Changes to a minibinder against a DjlA domain protein

The target was the co-chaperone DjlA N-terminal domain-containing protein from Alphaproteobacteria.

Target sequence: MFEAIRNFFASAEADLRPETDPHVAACTLLVEAALADGIYADCEQDQIRDILTGAFGLSDARVAHVLEQGEELAESAVDHHRFTKVVKACLSRQERIALVEQLWLVALADGEKSPFEDAFIRRIGPLLAVDDRDRIFARTRAEARLRTR

Starting binder sequence: SPRKERRRSLRIALMDLKFIYTDINIAIEELEGVEGEIVEELTELREEVSKVILKIIGKLRAMQ

Modelled complex:
Amino acid sequence: MFEAIRNFFASAEADLRPETDPHVAACTLLVEAALADGIYADCEQDQIRDILTGAFGLSDARVAHVLEQGEELAESAVDHHRFTKVVKACLSRQERIALVEQLWLVALADGEKSPFEDAFIRRIGPLLAVDDRDRIFARTRAEARLRTR
Amino acid sequence: SPRKERRRSLRIALMDLKFIYTDINIAIEELEGVEGEIVEELTELREEVSKVILKIIGKLRAMQ
């Protein structure tokens, strides 16, 4: 469960653009992981929906909104750093490690190994301040979860 | 199919270029307030990279 994301301001005093919303920023990174090999498959989008519903605890309406915004930003944004900065600022260390695990779940959703998704997640890890050991364990956990399906 | 391979190649190149853009931003952040002329040069480089990124984004959208 992503506690820091759930504690995000929703008050009338918060004026948040999509690229500064941590739900949207994390979702954008998940979509970018899916796009890393150049193909955005339905199974990867379905996995992202499951993550937004389950791990992030979002309502169906919120999931639809966040996914639409994340997909748009993944297609239009020129850098990854905007989103990794938001995630790093808003998520705890344990939540950032959990996000790396979710990135692997998305990348491996179709059952194929791709050097491009591996390269993407290896590059994102340091930007999220997730060390190599935690990134490797996160991959192992994701692989184990896909095997028990 | 040649069209599917072209789209795939554009997306792979796009991902790499977005990381280049990101690394330039990180370099600018490190040098901001320290090396003004280098920051200016990096800002110009970032702009040129963004032009190529936006061109690829446009091509991908036209293929939809």

All structures and binding outcomes here came from computation, not measurement.

Design 1 combined M15I in binder helix 1 with I53W in helix 2. M15 had rested against target F120, and I53 against target V78. With these changes made, the baseline (the best design so far, here the start) was predicted to remain the better binder. No reliable bound arrangement emerged, so contacts could not show which change was responsible.

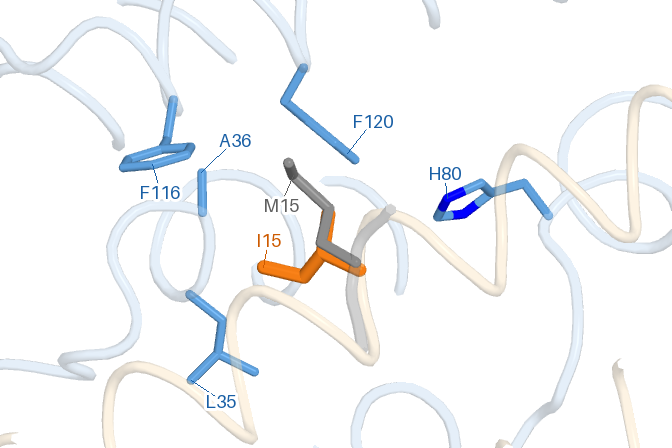
Binder change M15I near target L35, A36, H80, F116 and F120, with the old side chain gray, the new one orange and target residues blue. Dashes in these pictures mark polar contacts in a single prediction; the discussion ignores those that don't recur across predictions.

Design 2 paired F19L in helix 1 with R61Y in helix 2. F19 had sat among target H80, F120, R123 and I124, while R61 had formed a salt bridge with target E72. The pair was predicted to render the binder far less potent at binding than the baseline. The binder could not be placed with confidence, and losing either the ring or the charge might have been the cause.

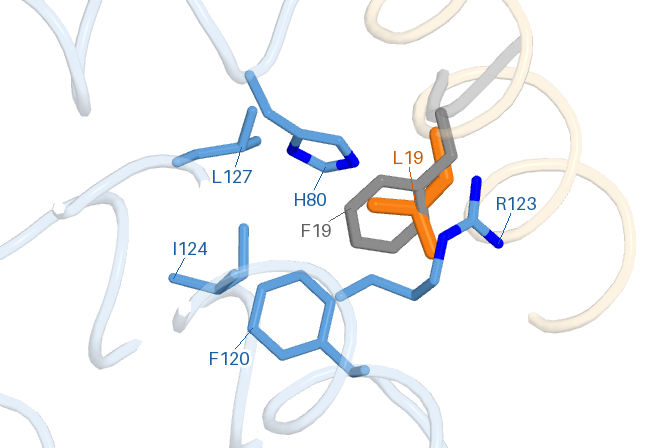
Binder change F19L with target H80, F120, R123, I124 and L127.

Design 3 made N25T and I26L in helix 1. N25 had hydrogen-bonded to target D79, and I26 had only grazed target H81 and L127. If tested, this design was expected to come out ahead, and it became the baseline. Both new side chains lay against target H81. Binder D16 replaced D23 as the salt-bridge partner of target R123, and binder E29 lost its bridge to target K85. A closer fit around H81 may have helped, though neither change was tried alone.

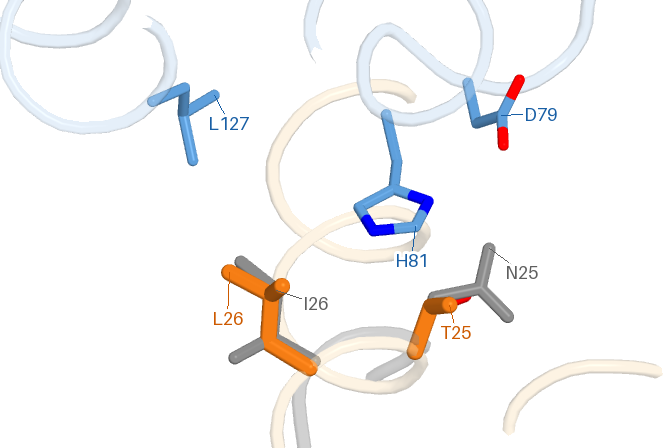
Binder changes N25T and I26L with target D79, H81 and L127.

Design 4 introduced R61K at the helix 2 residue that bridged to target E72. With this change, the baseline was matched in predicted binding, and it was retained. The lysine lacked the bridge and only brushed target S76, suggesting that this charge pair contributed little.

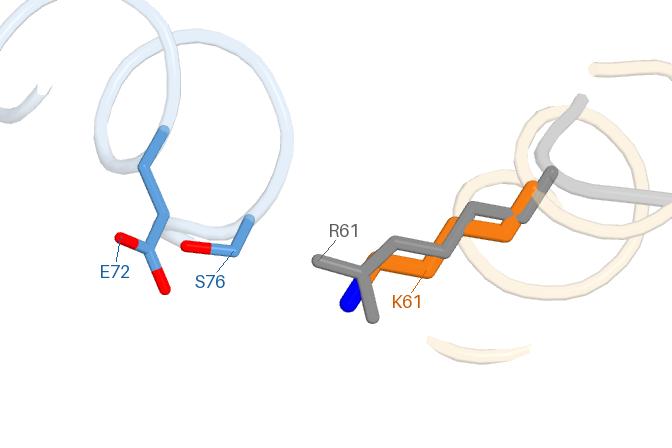
Binder change R61K with target E72 and S76.

Design 5 made L14K in helix 1, where leucine had no consistent contact with the target. The change was predicted to make binding more potent than the baseline's and was carried forward. K14 hydrogen-bonded to the backbone of target A74 and E75, and binder K18 gained contact with target D79. Backbone carbonyls near the end of a helix often lack partners, so this site plausibly suited a long, positively charged donor.

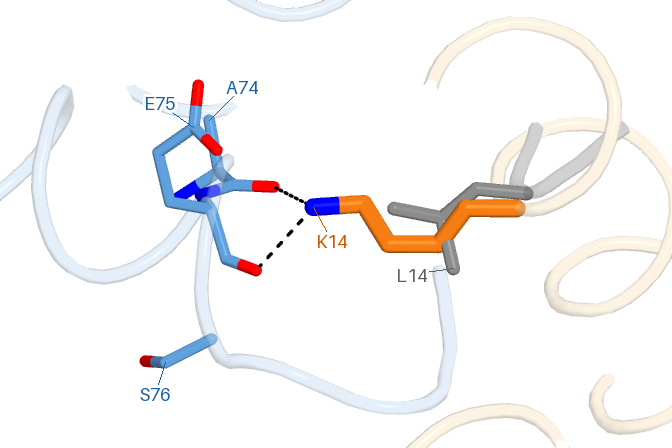
Binder change L14K with target A74, E75 and S76.

Design 6 combined F19K and T25Y in helix 1. F19 had nestled against target H80, F120, R123 and I124, and T25 against target H81. In a test, the design was expected to fall far behind the baseline, which stayed. No dependable complex was obtained. A charge in a largely nonpolar patch or a bulky ring beside H81 could each have been costly.

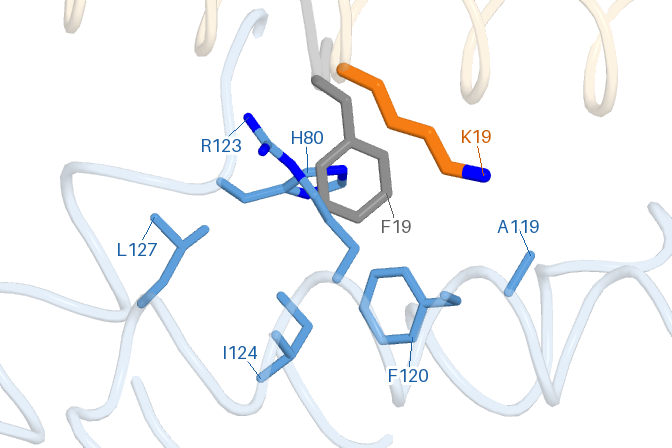
Binder change F19K with target H80, A119, F120, R123, I124 and L127.

Design 7 carried D16H in helix 1 and E47D in helix 2. D16 had formed a salt bridge with target R123, whereas E47 had no lasting target contact. The baseline was predicted to remain the better binder. Neither new residue engaged the target steadily, and binder M15 traded contact with target E32 for A36. The lost bridge seemed the likeliest cause, although aspartate also favors helices less than glutamate does.

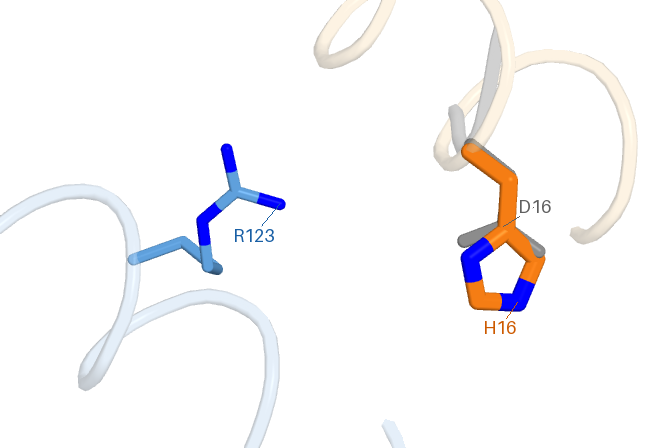
Binder change D16H with target R123.

Design 8 made E29L in helix 1, replacing a glutamate hydrogen-bonded to target H81. It left the binder about as potent as the baseline in computed binding and was not kept. L29 scarcely reached H81. Binder T22 lost its hydrogen bond to that residue's backbone, and binder K18 its contact with target D79. These interactions appeared dispensable, or their loss was offset.

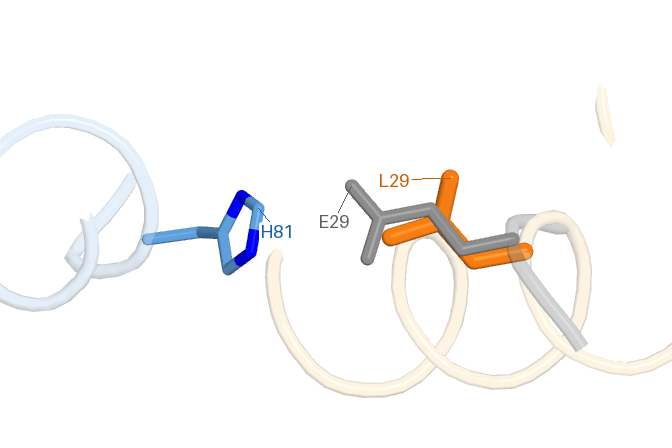
Binder change E29L with target H81.

Design 9 made F19V alone, removing the helix 1 ring that lay among target H80, F120, R123 and I124. If tested, it was expected to trail the baseline by a wide margin, and it was dropped. Valine reached only R123, and binder T22 lost its hydrogen bonds to the backbone of target H80 and H81. New contacts from binder M15, L26 and E29 to target H80, L127 and K85, respectively, did not compensate. Valine was probably too small to fill the site.

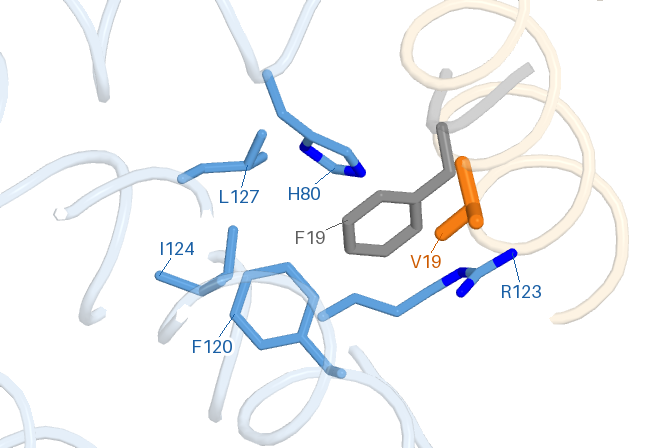
Binder change F19V with target H80, F120, R123, I124 and L127.

Design 10 joined R11Y in helix 1 to I57H in helix 2. R11 had touched target L35 and G38 and hydrogen-bonded to the G38 backbone, while I57 had leaned on target S76. Against this pair, the baseline stayed the better predicted binder. Y11 spread along target L35 to G38 without the hydrogen bond, H57 contacted target E75 and bonded to its backbone, and binder S50 met target V78. Binder R8, however, lost its hold on target D37, G38 and I39. A looser grip on that loop may have outweighed the gains.

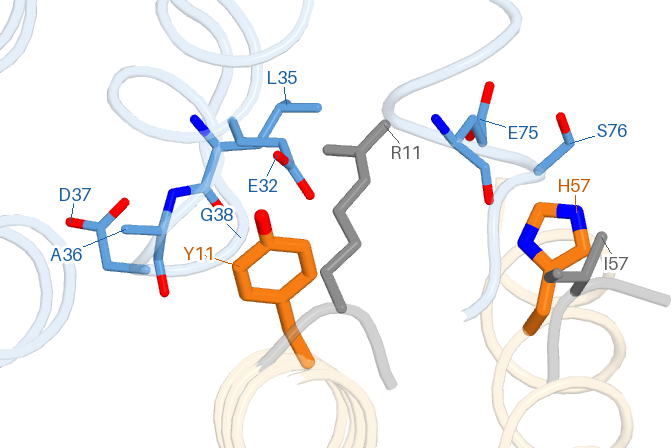
Binder changes R11Y and I57H with target E32, L35 to G38, E75 and S76.

Design 11 made Y21H in helix 1, where tyrosine had lain against target loop residues V78 and D79. The change was predicted to render the binder more potent at binding and entered the baseline. Histidine touched the same residues, so the contacts did not explain the gain. A smaller polar ring may have fitted better beside the acidic D79.

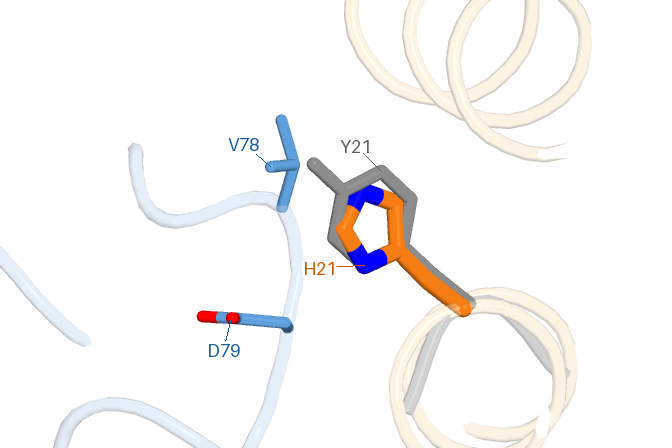
Binder change Y21H with target V78 and D79.

Design 12 combined I12R and F19L in helix 1. I12 had contacted target D37 and F116, and F19 target H80, F120, R123, I124 and L127. Put to a test, the design was expected to finish behind the baseline, and it was set aside. R12 kept the isoleucine's contacts and hydrogen-bonded to the D37 backbone, as binder R8 ceased to. L19 reached only H80 and R123, and the salt bridge to R123 moved from binder D16 to D23. Poorer coverage at position 19 was the suspected cause.

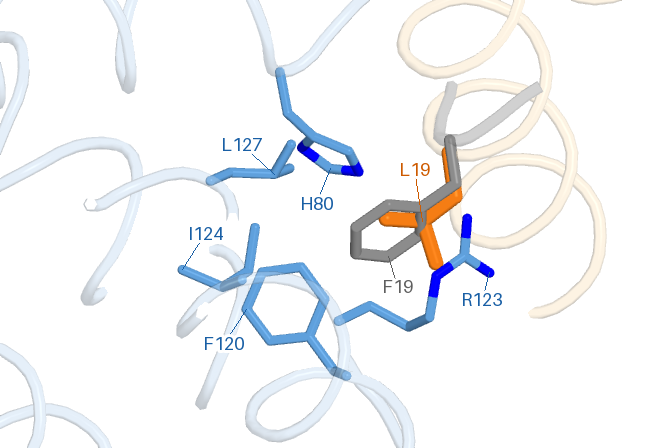
Binder change F19L among target H80, F120, R123, I124 and L127.

Design 13 made R7K at a helix 1 position with no persistent target contact. The baseline was predicted to be matched as a binder and stayed in place. Lysine found no steady partner either, consistent with a mild swap outside the interface.

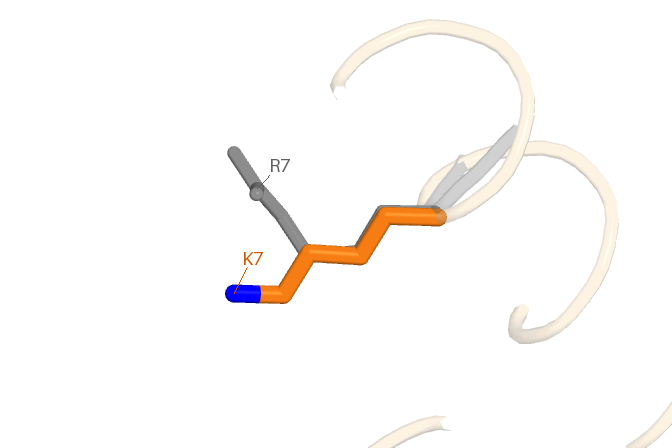
Binder change R7K, with no target residue near enough to draw.

Design 14 made I53E in helix 2, where isoleucine had touched target V78. Modelled binding was about as potent as the baseline's, and the change was not adopted. Glutamate still met V78, although binder L54 no longer did. Tolerance of a charge suggested a partly exposed position.

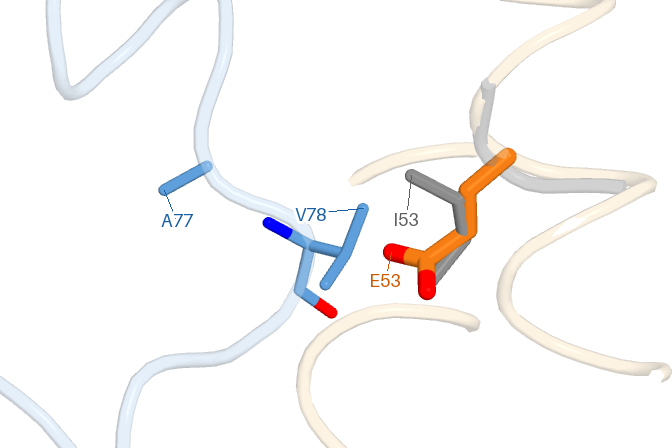
Binder change I53E with target A77 and V78.

Design 15 paired M15V with K18M in helix 1. M15 had contacted target E32 and F120. K18 had formed a salt bridge with target E32, hydrogen-bonded to the A74 backbone and lain along V78, D79 and H80. If tested, the pair was expected to come out behind the baseline, and it was dropped. V15 kept only F120, while M18 ran along target A77 to H80 without either polar interaction. Losing the lysine's charge was a plausible cause, but the smaller valine could also have contributed.

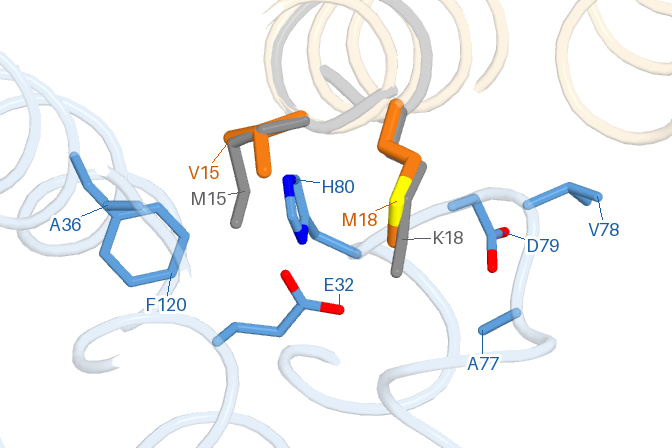
Binder changes M15V and K18M with target E32, A36, A77 to H80 and F120.

Design 16 made F19L alone, at the helix 1 residue spanning target H80, F120, R123, I124 and L127. The baseline was predicted to remain by far the better binder. Leucine retained only H80 and R123, binder T22 lost target L127, and the bridge to R123 again passed from binder D16 to D23. As with valine, a nonpolar side chain apparently fell short without the ring's size and shape. The milder loss in design 12 hinted that I12R had partly compensated.

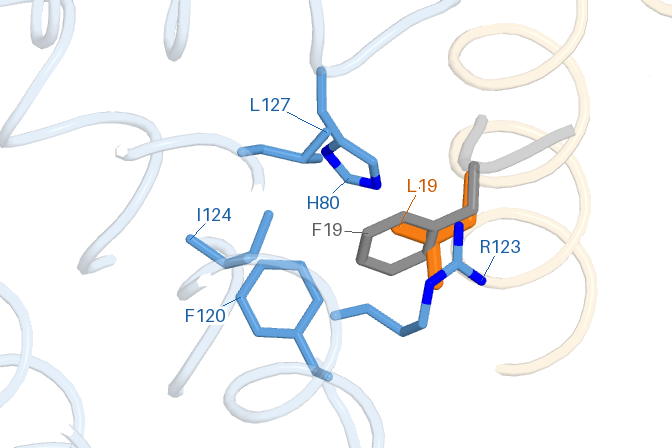
Binder change F19L beside target H80, F120, R123, I124 and L127.

Design 17 made I53L at the helix 2 contact with target V78. It was predicted to leave binding about as potent as the baseline's and was not kept. Leucine preserved the contact, again suggesting a tolerant position.

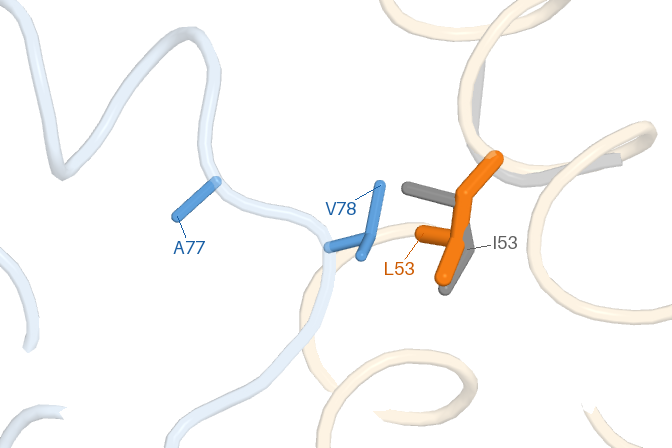
Binder change I53L with target A77 and V78.

The best overall was design 11, carrying L14K, Y21H, N25T and I26L. It was predicted to bind far better than the start, with a confidently modelled interface.

Final binder sequence: SPRKERRRSLRIAKMDLKFIHTDITLAIEELEGVEGEIVEELTELREEVSKVILKIIGKLRAMQ

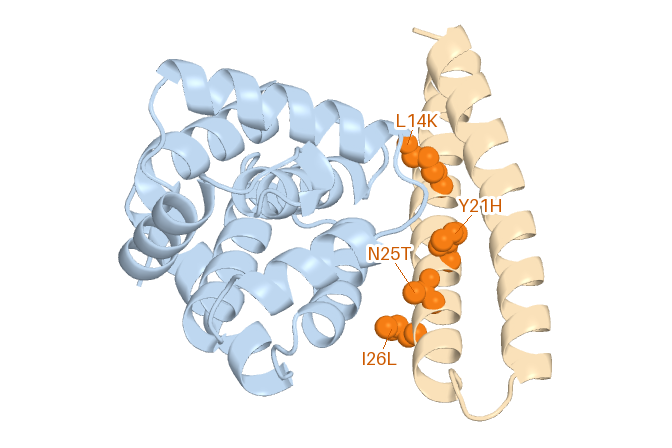
The whole final complex, with the target pale blue, the binder pale orange and side chains that differ from the start as orange spheres.

The predictions favored an interface carried by binder helix 1, with F19 covering target H80, F120, R123, I124 and L127. Around it, they favored lysine at binder position 14 for the target backbone near E75, histidine over tyrosine at 21 beside target V78 and D79, and T25 with L26 near target H81. On the weaker evidence of paired changes, they favored keeping binder K18 and D16 opposite target E32 and R123, binder M15 against target F120, and binder R8 and R11 as donors to the target backbone at D37 and G38.

Similar side chains at binder positions 7, 53 and 61 made little predicted difference, as did E29L and I53E. The clearest thing to avoid was replacing binder F19 with a smaller or charged residue: every design that did so was predicted to bind less well, usually by a large margin.